Substitutions in an antibody Fv against a RelE/StbE mRNA interferase

The target was the bacterial mRNA interferase RelE/StbE: MKKIAYSRDALKTLARMPANTAKLIRSKIEQYAADPASLANNVKALKGMTGVSRLRVGDWRVVFSETGEVISIIKVAPRGNAYD

The starting Fv, numbered sequentially along each chain: VH: EVQLQQSGGELAKPGASVKMSCKSSGYTFNSYAIHWAKQAAGAGLEWIGYIDLSRGKIAYNAAFKGKATLAADKSSSTAYMAAAALTSEDSAVYYCARAYITQLDYWGQGTTLTVSS VL: DVLMTQAPLTLPVSLGDQASISCRSSQALLHEYFGDLAEWYLQKPGQSPALLIYKASNRFSGVPDRFSGSGSGTDFTLKISRVEAEDLGVYYCFQGYGEVKTFGGGTKLEIK

This is the structural model for those sequences.
């Protein structure tokens, strides 16, 4: 199971949203870290970028990278445009 | 720490092929991409392509499709660039660089290719 | 492909001068998640290129604070507040936005 590290920006965003929404986002990140296949339909690689993907959680997107045994949560953002 | 060590200079005749290497150390090779660039004498940098070791994806500048072939050996942490059907226009220094996201943060020392009749 | 156009091609300066180099892209480089994916590289004489600035304005580790990047969309600028001898070389802008990456043509910073 990979370790999860949150960026300062991601933590600030999680702190500003409703608590139940933040709890759901955190639980989905943990689910991905334990069993990536269970969320395969919610994960998309970002084009032109090395090792960076986004995880869809409702109206939110979790942008993350994977290097070695660490999942780095780079940004938590609301639903973007068609290029997200 | 992070190092990219490129193979030695090459002398080739027109029509030949060459394969140069870029050996990485000091980081998790399989989590990154290796980009390649060409710099002819007195000229600027020209981007060739990348091989993304994390996803197995390869992308090329259209100008180098059919000329350059990118590959890697994960067990030796080595990326390769081959160039075929060489002409004098292929004479240049070739660089490899590690990409984090889009940032080319560490570069090899360059491999000089000279193609002469 | 995204075309990256630098100006000037050659920039003669005296040591201690401010230097300014521009780069224009043929399309916007603003990424929804990462900001403007423009980068600057310096190739000193006889050396490999080295990263100076990423995401238009962020200095890479070890880069002196006299270097600053600015701009957004299609217009980007690198400034050197007081040129030192170690700053001489060729500066390249670079776009990481597209799948196919592109360098600018380069700007040679040299002593007048």
């Amino acid at each position: 199971m990979k370790k999860i590290a949150y960026s300062r920006d991601a933590l600030k965003t999680l702190a500003r949203m409703p608590a139940n929404t933040a709890k759901l986002i955190r639980s989905k990140i943990e689910q991905y870290a334990a069993d990536p296949a269970s969320l395969a339909n919610n994960v998309k690689a970002l084009k032109g970028m090395t090792g960076v993907s986004r995880l869809r959680v409702g109206d939110w997107r979790v942008v993350f990278s994977e290097t070695g045994e660490v999942i780095s949560i780079i940004k938590v953002a609301p639903r973007g445009n068609a290029y997200d | 720490e992070v190092q990219l060590q490129q193979s030695g200079g090459e002398l080739a005749k027109p029509g030949a092929s060459v394969k140069m290497s870029c050996k990485s150390s000091g980081y998790t090779f399989n989590s990154y991409a290796i980009h390649w660039a060409k710099q002819a004498a007195g000229a600027g940098l020209e981007w060739i392509g990348y091989i993304d070791l994390s996803r197995g994806k390869i992308a090329y500048n259209a100008a180098f499709k059919g000329k350059a072939t990118l590959a890697a050996d994960k067990s030796s942490s080595t990326a390769y660039m081959a160039a075929a059907a060489l002409t004098s226009e292929d004479s240049a220094v070739y660089y490899c660089a590690r990409a984090y996201i889009t940032q080319l943060d560490y570069w090899g020392q360059g491999t000089t290719l000279t193609v002469s009749s | 492909d995204v075309l990256m156009t630098q100006a000037p091609l050659t920039l003669p300066v005296s040591l201690g001068d401010q230097a300014s180099i521009s780069c224009r892209s043929s399309q916007a480089l603003l990424h929804e998640y990462f900001g403007d994916l423009a980068e600057w590289y310096l190739q000193k004489p006889g050396q490999s290129p080295a990263l100076l600035i990423y995401k238009a304005s962020n200095r890479f580790s070890g880069v002196p604070d006299r270097f600053s990047g600015s701009g957004s969309g299609t217009d980007f600028t690198l400034k050197i507040s007081r040129v030192e001898a170690e700053d001489l070389g060729v500066y390249y802008c670079f776009q990481g936005y597209g799948e196919v990456k592109t360098f600018g043509g380069g700007t040679k910073l040299e002593i007048k």

Every structure and binding outcome here was computed, and none was measured.

The first candidate was heavy Ala33→Met, at a CDR-H1 position resting against target Thr50. The predicted effect on binding was neutral, so the starting design remained the template. Methionine also reached target Gly48 and Met49, but the added contact brought no evident gain.

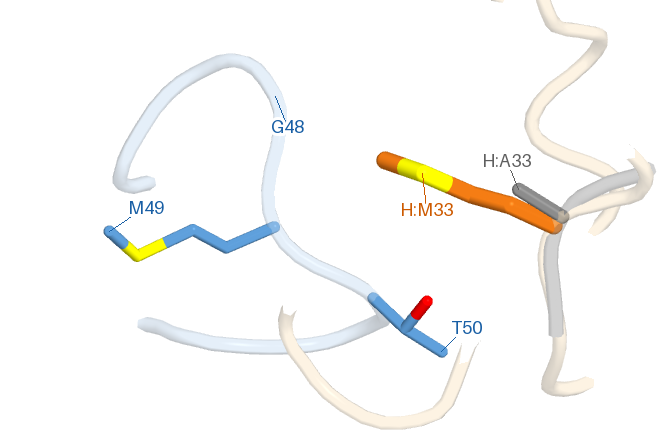
Heavy Ala33→Met beside target Gly48, Met49 and Thr50, with the old side chain gray, the new one orange and target residues blue. Throughout, dashed lines are the polar contacts of just the one model drawn; some don't hold up in repeat predictions, and the text doesn't count them.

Next came heavy Ala33→Gly/light Glu32→Tyr. The alanine touched target Thr50, while the CDR-L1 glutamate hydrogen-bonded to the target Gly80 backbone and lay near target Asp84. Binding-wise, this variant was predicted to be improved, and it became the template. Glycine only grazed Thr50, while tyrosine lay against target Arg79, Gly80 and Tyr83 and bonded to the Pro78 backbone. Removing repulsion from Asp84 plausibly helped, though neither substitution was tested alone.

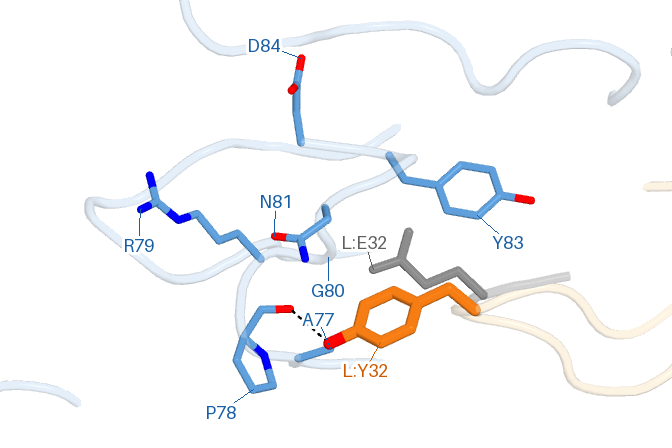
Light Glu32→Tyr with target Pro78, Arg79, Gly80, Tyr83 and Asp84.

Heavy Tyr32→Trp replaced a CDR-H1 ring that contacted target Thr67. According to the structural model, it left binding about the same, and it was not kept. Tryptophan lost Thr67 and only brushed target Thr50, suggesting that the original contact contributed little.

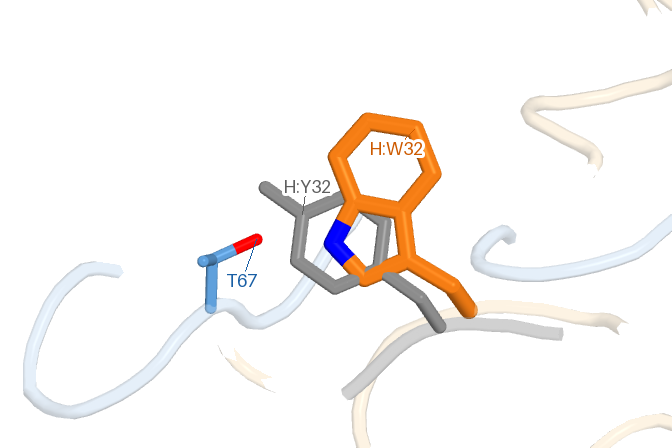
Heavy Tyr32→Trp near target Thr67.

Light Glu99→Asn changed a CDR-L3 residue lying against target Gly48. Its computed effect was neutral, and the template stood. Asparagine touched target Lys47 instead, so a negative charge seemed unnecessary here despite the neighboring lysine.

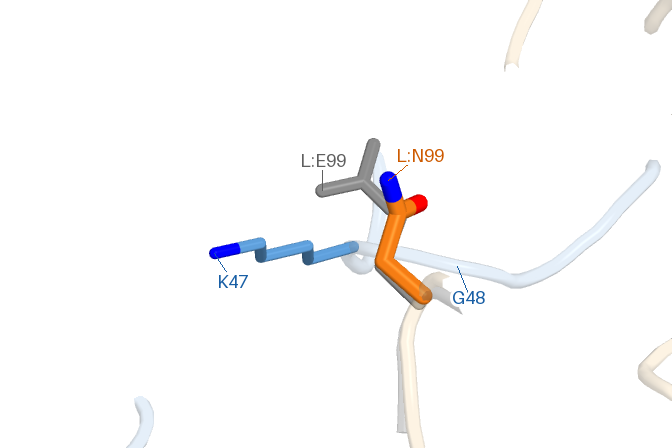
Light Glu99→Asn with target Lys47 and Gly48.

Light Tyr33→Met altered a CDR-L1 residue spanning target Leu46, Arg61, Val63, Lys75, Ala77 and Tyr83. In binding terms, the variant was predicted to be severely impaired, and it was dropped. Methionine kept only Val63 and Lys75, and light Tyr32 lost its bond to target Pro78. A narrow, flexible chain probably could not cover this broad patch as a ring did.

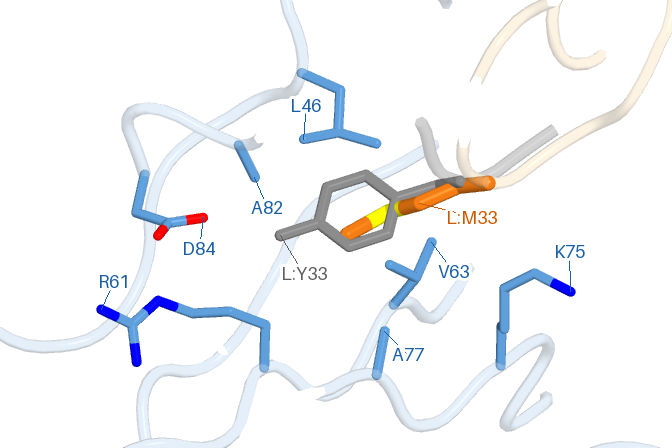
Light Tyr33→Met among target Leu46, Arg61, Val63, Lys75 and Ala77.

Heavy Ser31→Asn followed, where the CDR-H1 serine touched target Thr67 and hydrogen-bonded to the Gly68 backbone. The model indicated increased binding, making this the new template. Asn31 bonded to the target Glu66 backbone and, through its own main chain, to target Gly51. Heavy Gly33 gained a backbone bond to target Thr50, and heavy Tyr100 met target Gly51 and Val52. The short amide may have helped seat both heavy loops.

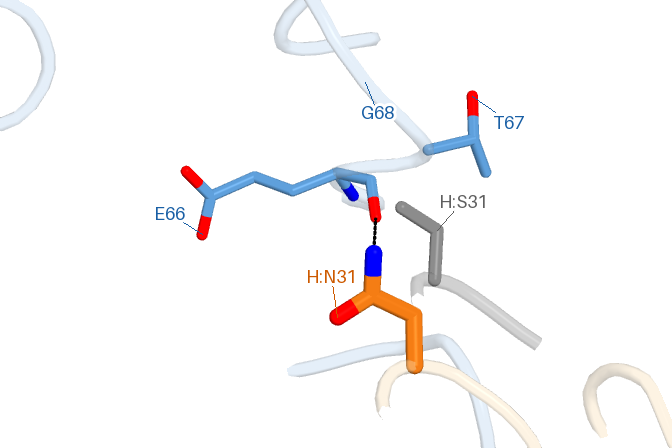
Heavy Ser31→Asn with target Glu66, Thr67 and Gly68.

Heavy Tyr100→Gln replaced the CDR-H3 ring against target Gly51, Val52 and Ser65. The predicted effect was strongly unfavorable, and the template was retained. Glutamine made no lasting target contact, and the backbone bonds of heavy Asn31 to target Gly51 and heavy Gly33 to target Thr50 disappeared. The ring had likely supported that arrangement.

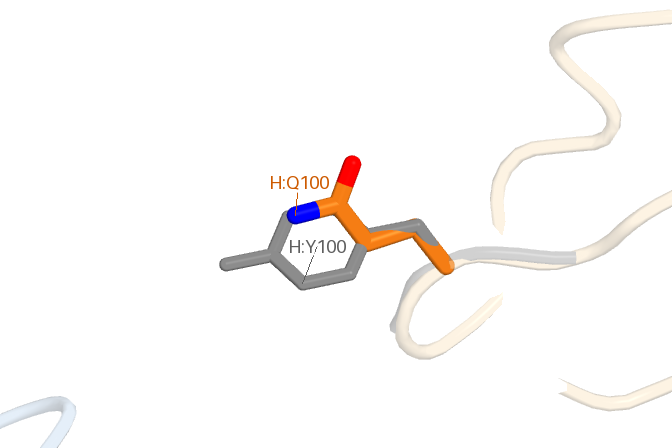
Heavy Tyr100→Gln, with the old binder laid onto the new pose and no target residue close enough to draw.

Heavy Tyr50→Gln/Arg55→Trp changed CDR-H2. The tyrosine covered target Gly48 and Thr50, while the arginine touched target Ala45 and hydrogen-bonded to Ser53. Predicted binding was greatly impaired, so the pair was discarded. Glutamine hardly reached the target, tryptophan kept only Ala45, and heavy Asn31 and Gly33 lost their hydrogen bonds to the target. Either substitution, or both, could have been responsible.

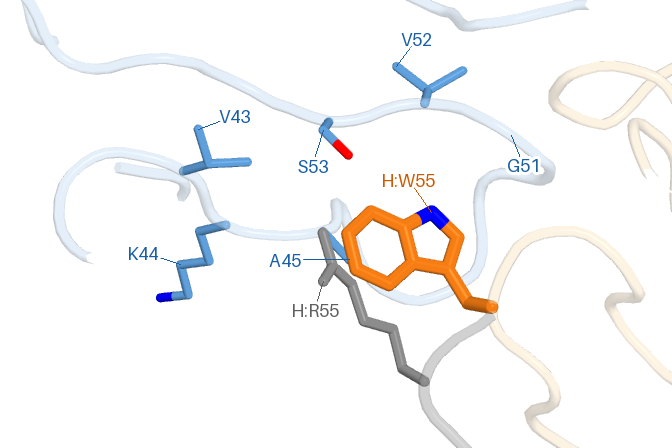
Heavy Arg55→Trp near target Ala45, Gly51, Val52 and Ser53.

Heavy Ile101→Trp enlarged a CDR-H3 residue that sat against target Met49 and Val52 and shared a main-chain hydrogen bond with Thr50. According to the model, binding decreased sharply, and the template stayed. Tryptophan preserved those contacts and added target Ile74, but heavy Asn31 and Gly33 lost their bonds. Its bulk probably shifted the fit at the expense of CDR-H1.

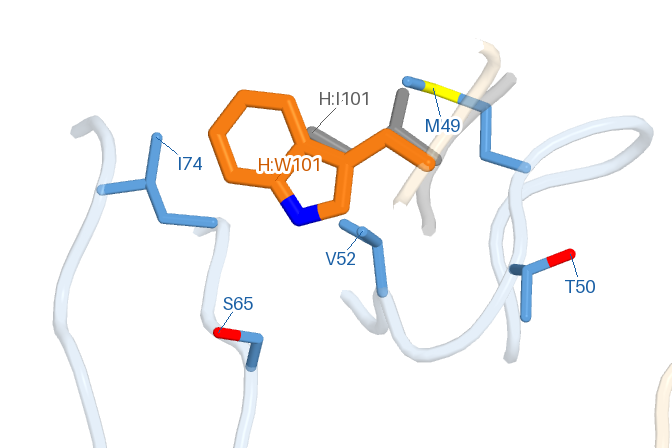
Heavy Ile101→Trp with target Met49, Thr50, Val52 and Ile74.

Light His31→Ile changed a CDR-L1 residue touching target Met49. The computed effect was highly unfavorable, and it was not adopted. Isoleucine retained Met49 and added target Tyr83, yet the bonds from heavy Asn31 and Gly33 were lost. The local contacts did not explain this, although histidine's flat, polar ring may have helped position the Fv.

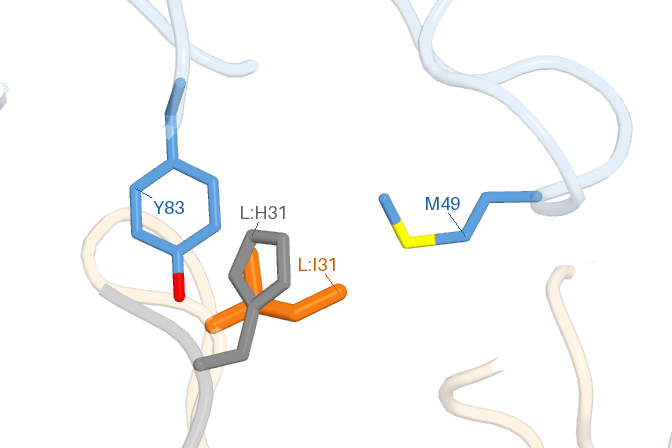
Light His31→Ile with target Met49 and Tyr83.

In light His31→Met/Phe34→Met, the histidine had touched target Met49, and the phenylalanine had touched target Leu46, Met49 and Val63. Binding-wise, the variant was predicted to be much weaker, and it was set aside. Both methionines contacted Met49, with light Met31 also reaching target Tyr83 and light Met34 trading Leu46 and Val63 for target Ile74. The same CDR-H1 bonds vanished. Hydrophobicity alone seemed insufficient, though the blame could not be divided.

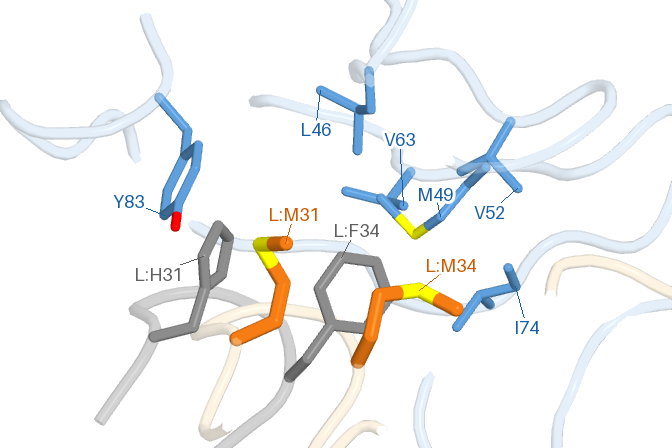
Light His31→Met/Phe34→Met with target Leu46, Met49, Val63, Ile74 and Tyr83.

Heavy Asn31→Gln/Ile101→Val changed the asparagine bonded to target Gly51 and Glu66 and the isoleucine against target Met49 and Val52. The structural model showed decreased binding, leaving the template in place. Valine kept isoleucine's contacts, while glutamine reverted to target Thr67 and Gly68, as serine had done. Heavy Gly33 and Ala99 lost their backbone bonds to target Thr50. The longer amide was a plausible cause, but valine could not be excluded.

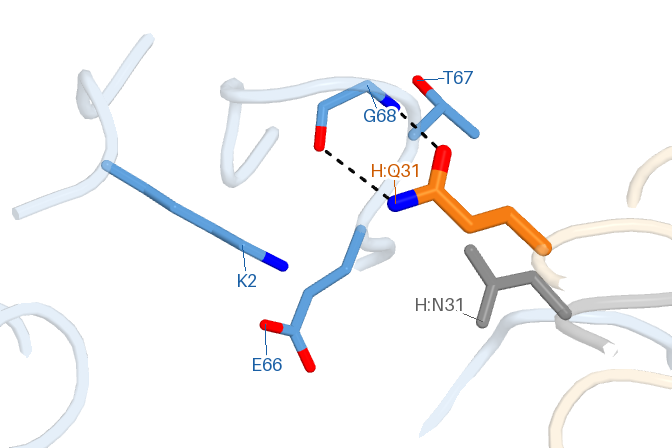
Heavy Asn31→Gln with target Glu66, Thr67 and Gly68.

Heavy Asp52→Gly removed a CDR-H2 side chain adjoining target Thr50. The predicted effect was neutral, and it was not carried forward. Glycine scarcely touched Thr50, and heavy Arg55 lost its bond to target Ser53, so neither interaction appeared essential.

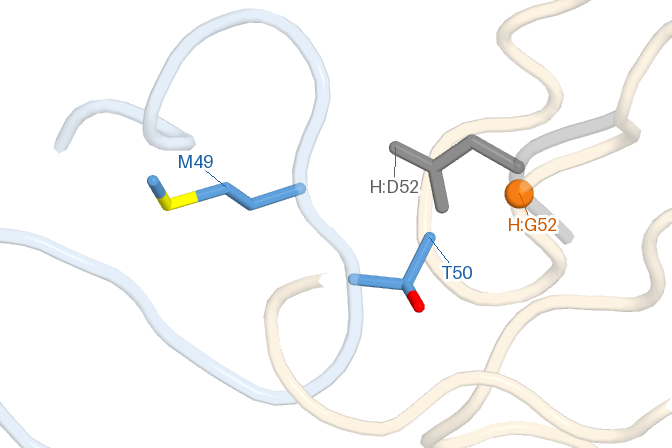
Heavy Asp52→Gly near target Met49 and Thr50.

Heavy Ser54→Lys changed a CDR-H2 residue with no consistent target contact. Predicted binding was improved, and this candidate became the template. Lysine formed a salt bridge with target Glu66, probably because it supplied both the reach and the charge that serine lacked. Heavy Asn31 settled against Glu66 and lost its bond to target Gly51, which was apparently dispensable.

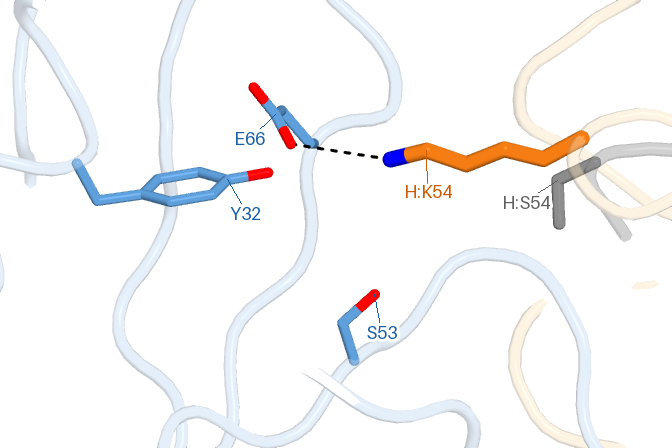
Heavy Ser54→Lys with target Tyr32, Ser53 and Glu66.

Heavy Gly33→Glu added a side chain where glycine's backbone bonded to target Thr50. According to the model, binding fell steeply, and glycine was kept. Glutamate touched and hydrogen-bonded to Thr50, but heavy Tyr50 lost contact with target Gly48 and Thr50. Since methionine had been tolerated here in the starting design, a charge in a confined spot was a likelier problem than size alone.

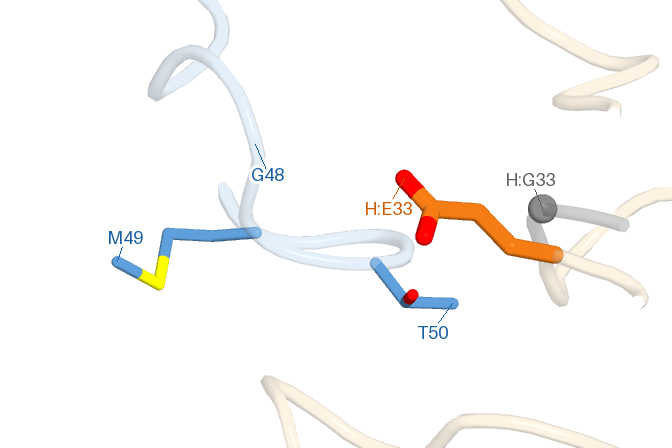
Heavy Gly33→Glu with target Gly48, Met49 and Thr50.

Heavy Tyr100→His replaced a ring that now contacted target Gly51, Val52, Ser65 and Thr67 and hydrogen-bonded to Ser65. The computed effect was neutral, and tyrosine stayed. Histidine retained Gly51, Thr67 and the Ser65 bond. Given the glutamine result, a flat ring able to hydrogen-bond seemed to be what this position needed.

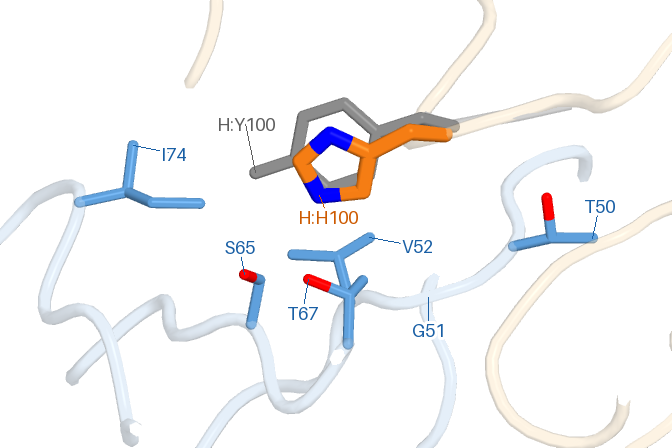
Heavy Tyr100→His with target Gly51, Val52, Ser65 and Thr67.

Heavy Tyr50→Lys/light Phe34→Tyr changed the rings against target Gly48 and Thr50 and against target Leu46, Met49 and Val63, respectively. Binding-wise, the prediction was far poorer, and the pair was rejected. The variant had no reliable modelled placement, so its contacts could not be read. Losing the heavy-chain ring or pushing a hydroxyl into a hydrophobic patch might each have hurt.

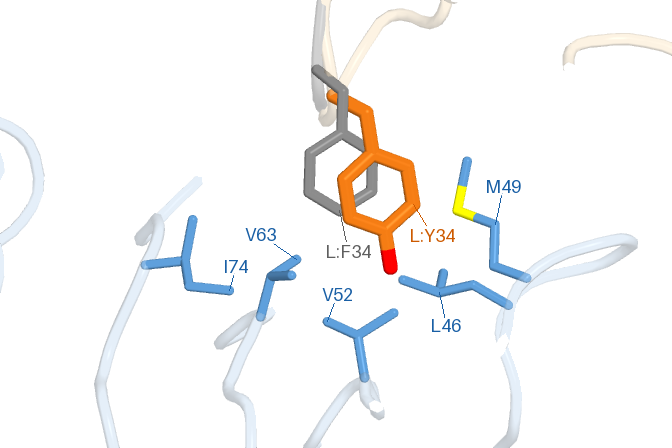
Light Phe34→Tyr, with the variant laid onto the earlier design's pose, near target Leu46, Met49, Val52, Val63 and Ile74.

The best design overall carried heavy Ser31→Asn/Ala33→Gly/Ser54→Lys and light Glu32→Tyr. It was predicted to bind far better than the starting Fv, with a confidently modelled interface.

Its sequence was: VH: EVQLQQSGGELAKPGASVKMSCKSSGYTFNNYGIHWAKQAAGAGLEWIGYIDLKRGKIAYNAAFKGKATLAADKSSSTAYMAAAALTSEDSAVYYCARAYITQLDYWGQGTTLTVSS VL: DVLMTQAPLTLPVSLGDQASISCRSSQALLHYYFGDLAEWYLQKPGQSPALLIYKASNRFSGVPDRFSGSGSGTDFTLKISRVEAEDLGVYYCFQGYGEVKTFGGGTKLEIK

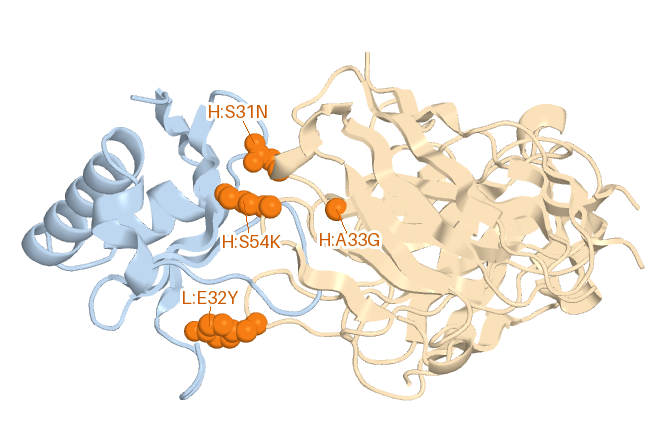
The whole final complex, with the target pale blue, the binder pale orange and side chains that differ from the start as orange spheres.

Overall, the predictions favored a binder fitted closely around the target's Gly48–Val52 loop. Target Met49 was surrounded by heavy Ile101 and Thr102 and light His31 and Phe34, while target Thr50 formed hydrogen bonds with the backbones of heavy Gly33, Ala99 and Ile101. The preferred side chains were a broad aromatic at light 33, tyrosine or histidine at heavy 100, histidine at light 31 and a moderate-sized aliphatic at heavy 101. Near target Glu66, the models favored asparagine at heavy 31 and a long, positive residue at heavy 54. Tyrosine at light 32 with glycine at heavy 33, and keeping heavy Tyr50, heavy Arg55 and light Phe34, were supported only by paired substitutions.

The predictions argued against flexible chains in place of the key rings, a bulky ring at heavy 101 and an acid at heavy 33. Heavy 32, heavy 52 and light 99 tolerated the changes tried. Extra contacts alone were a poor guide, since several candidates that gained them also lost the CDR-H1 hydrogen bonds and were predicted to bind much more weakly.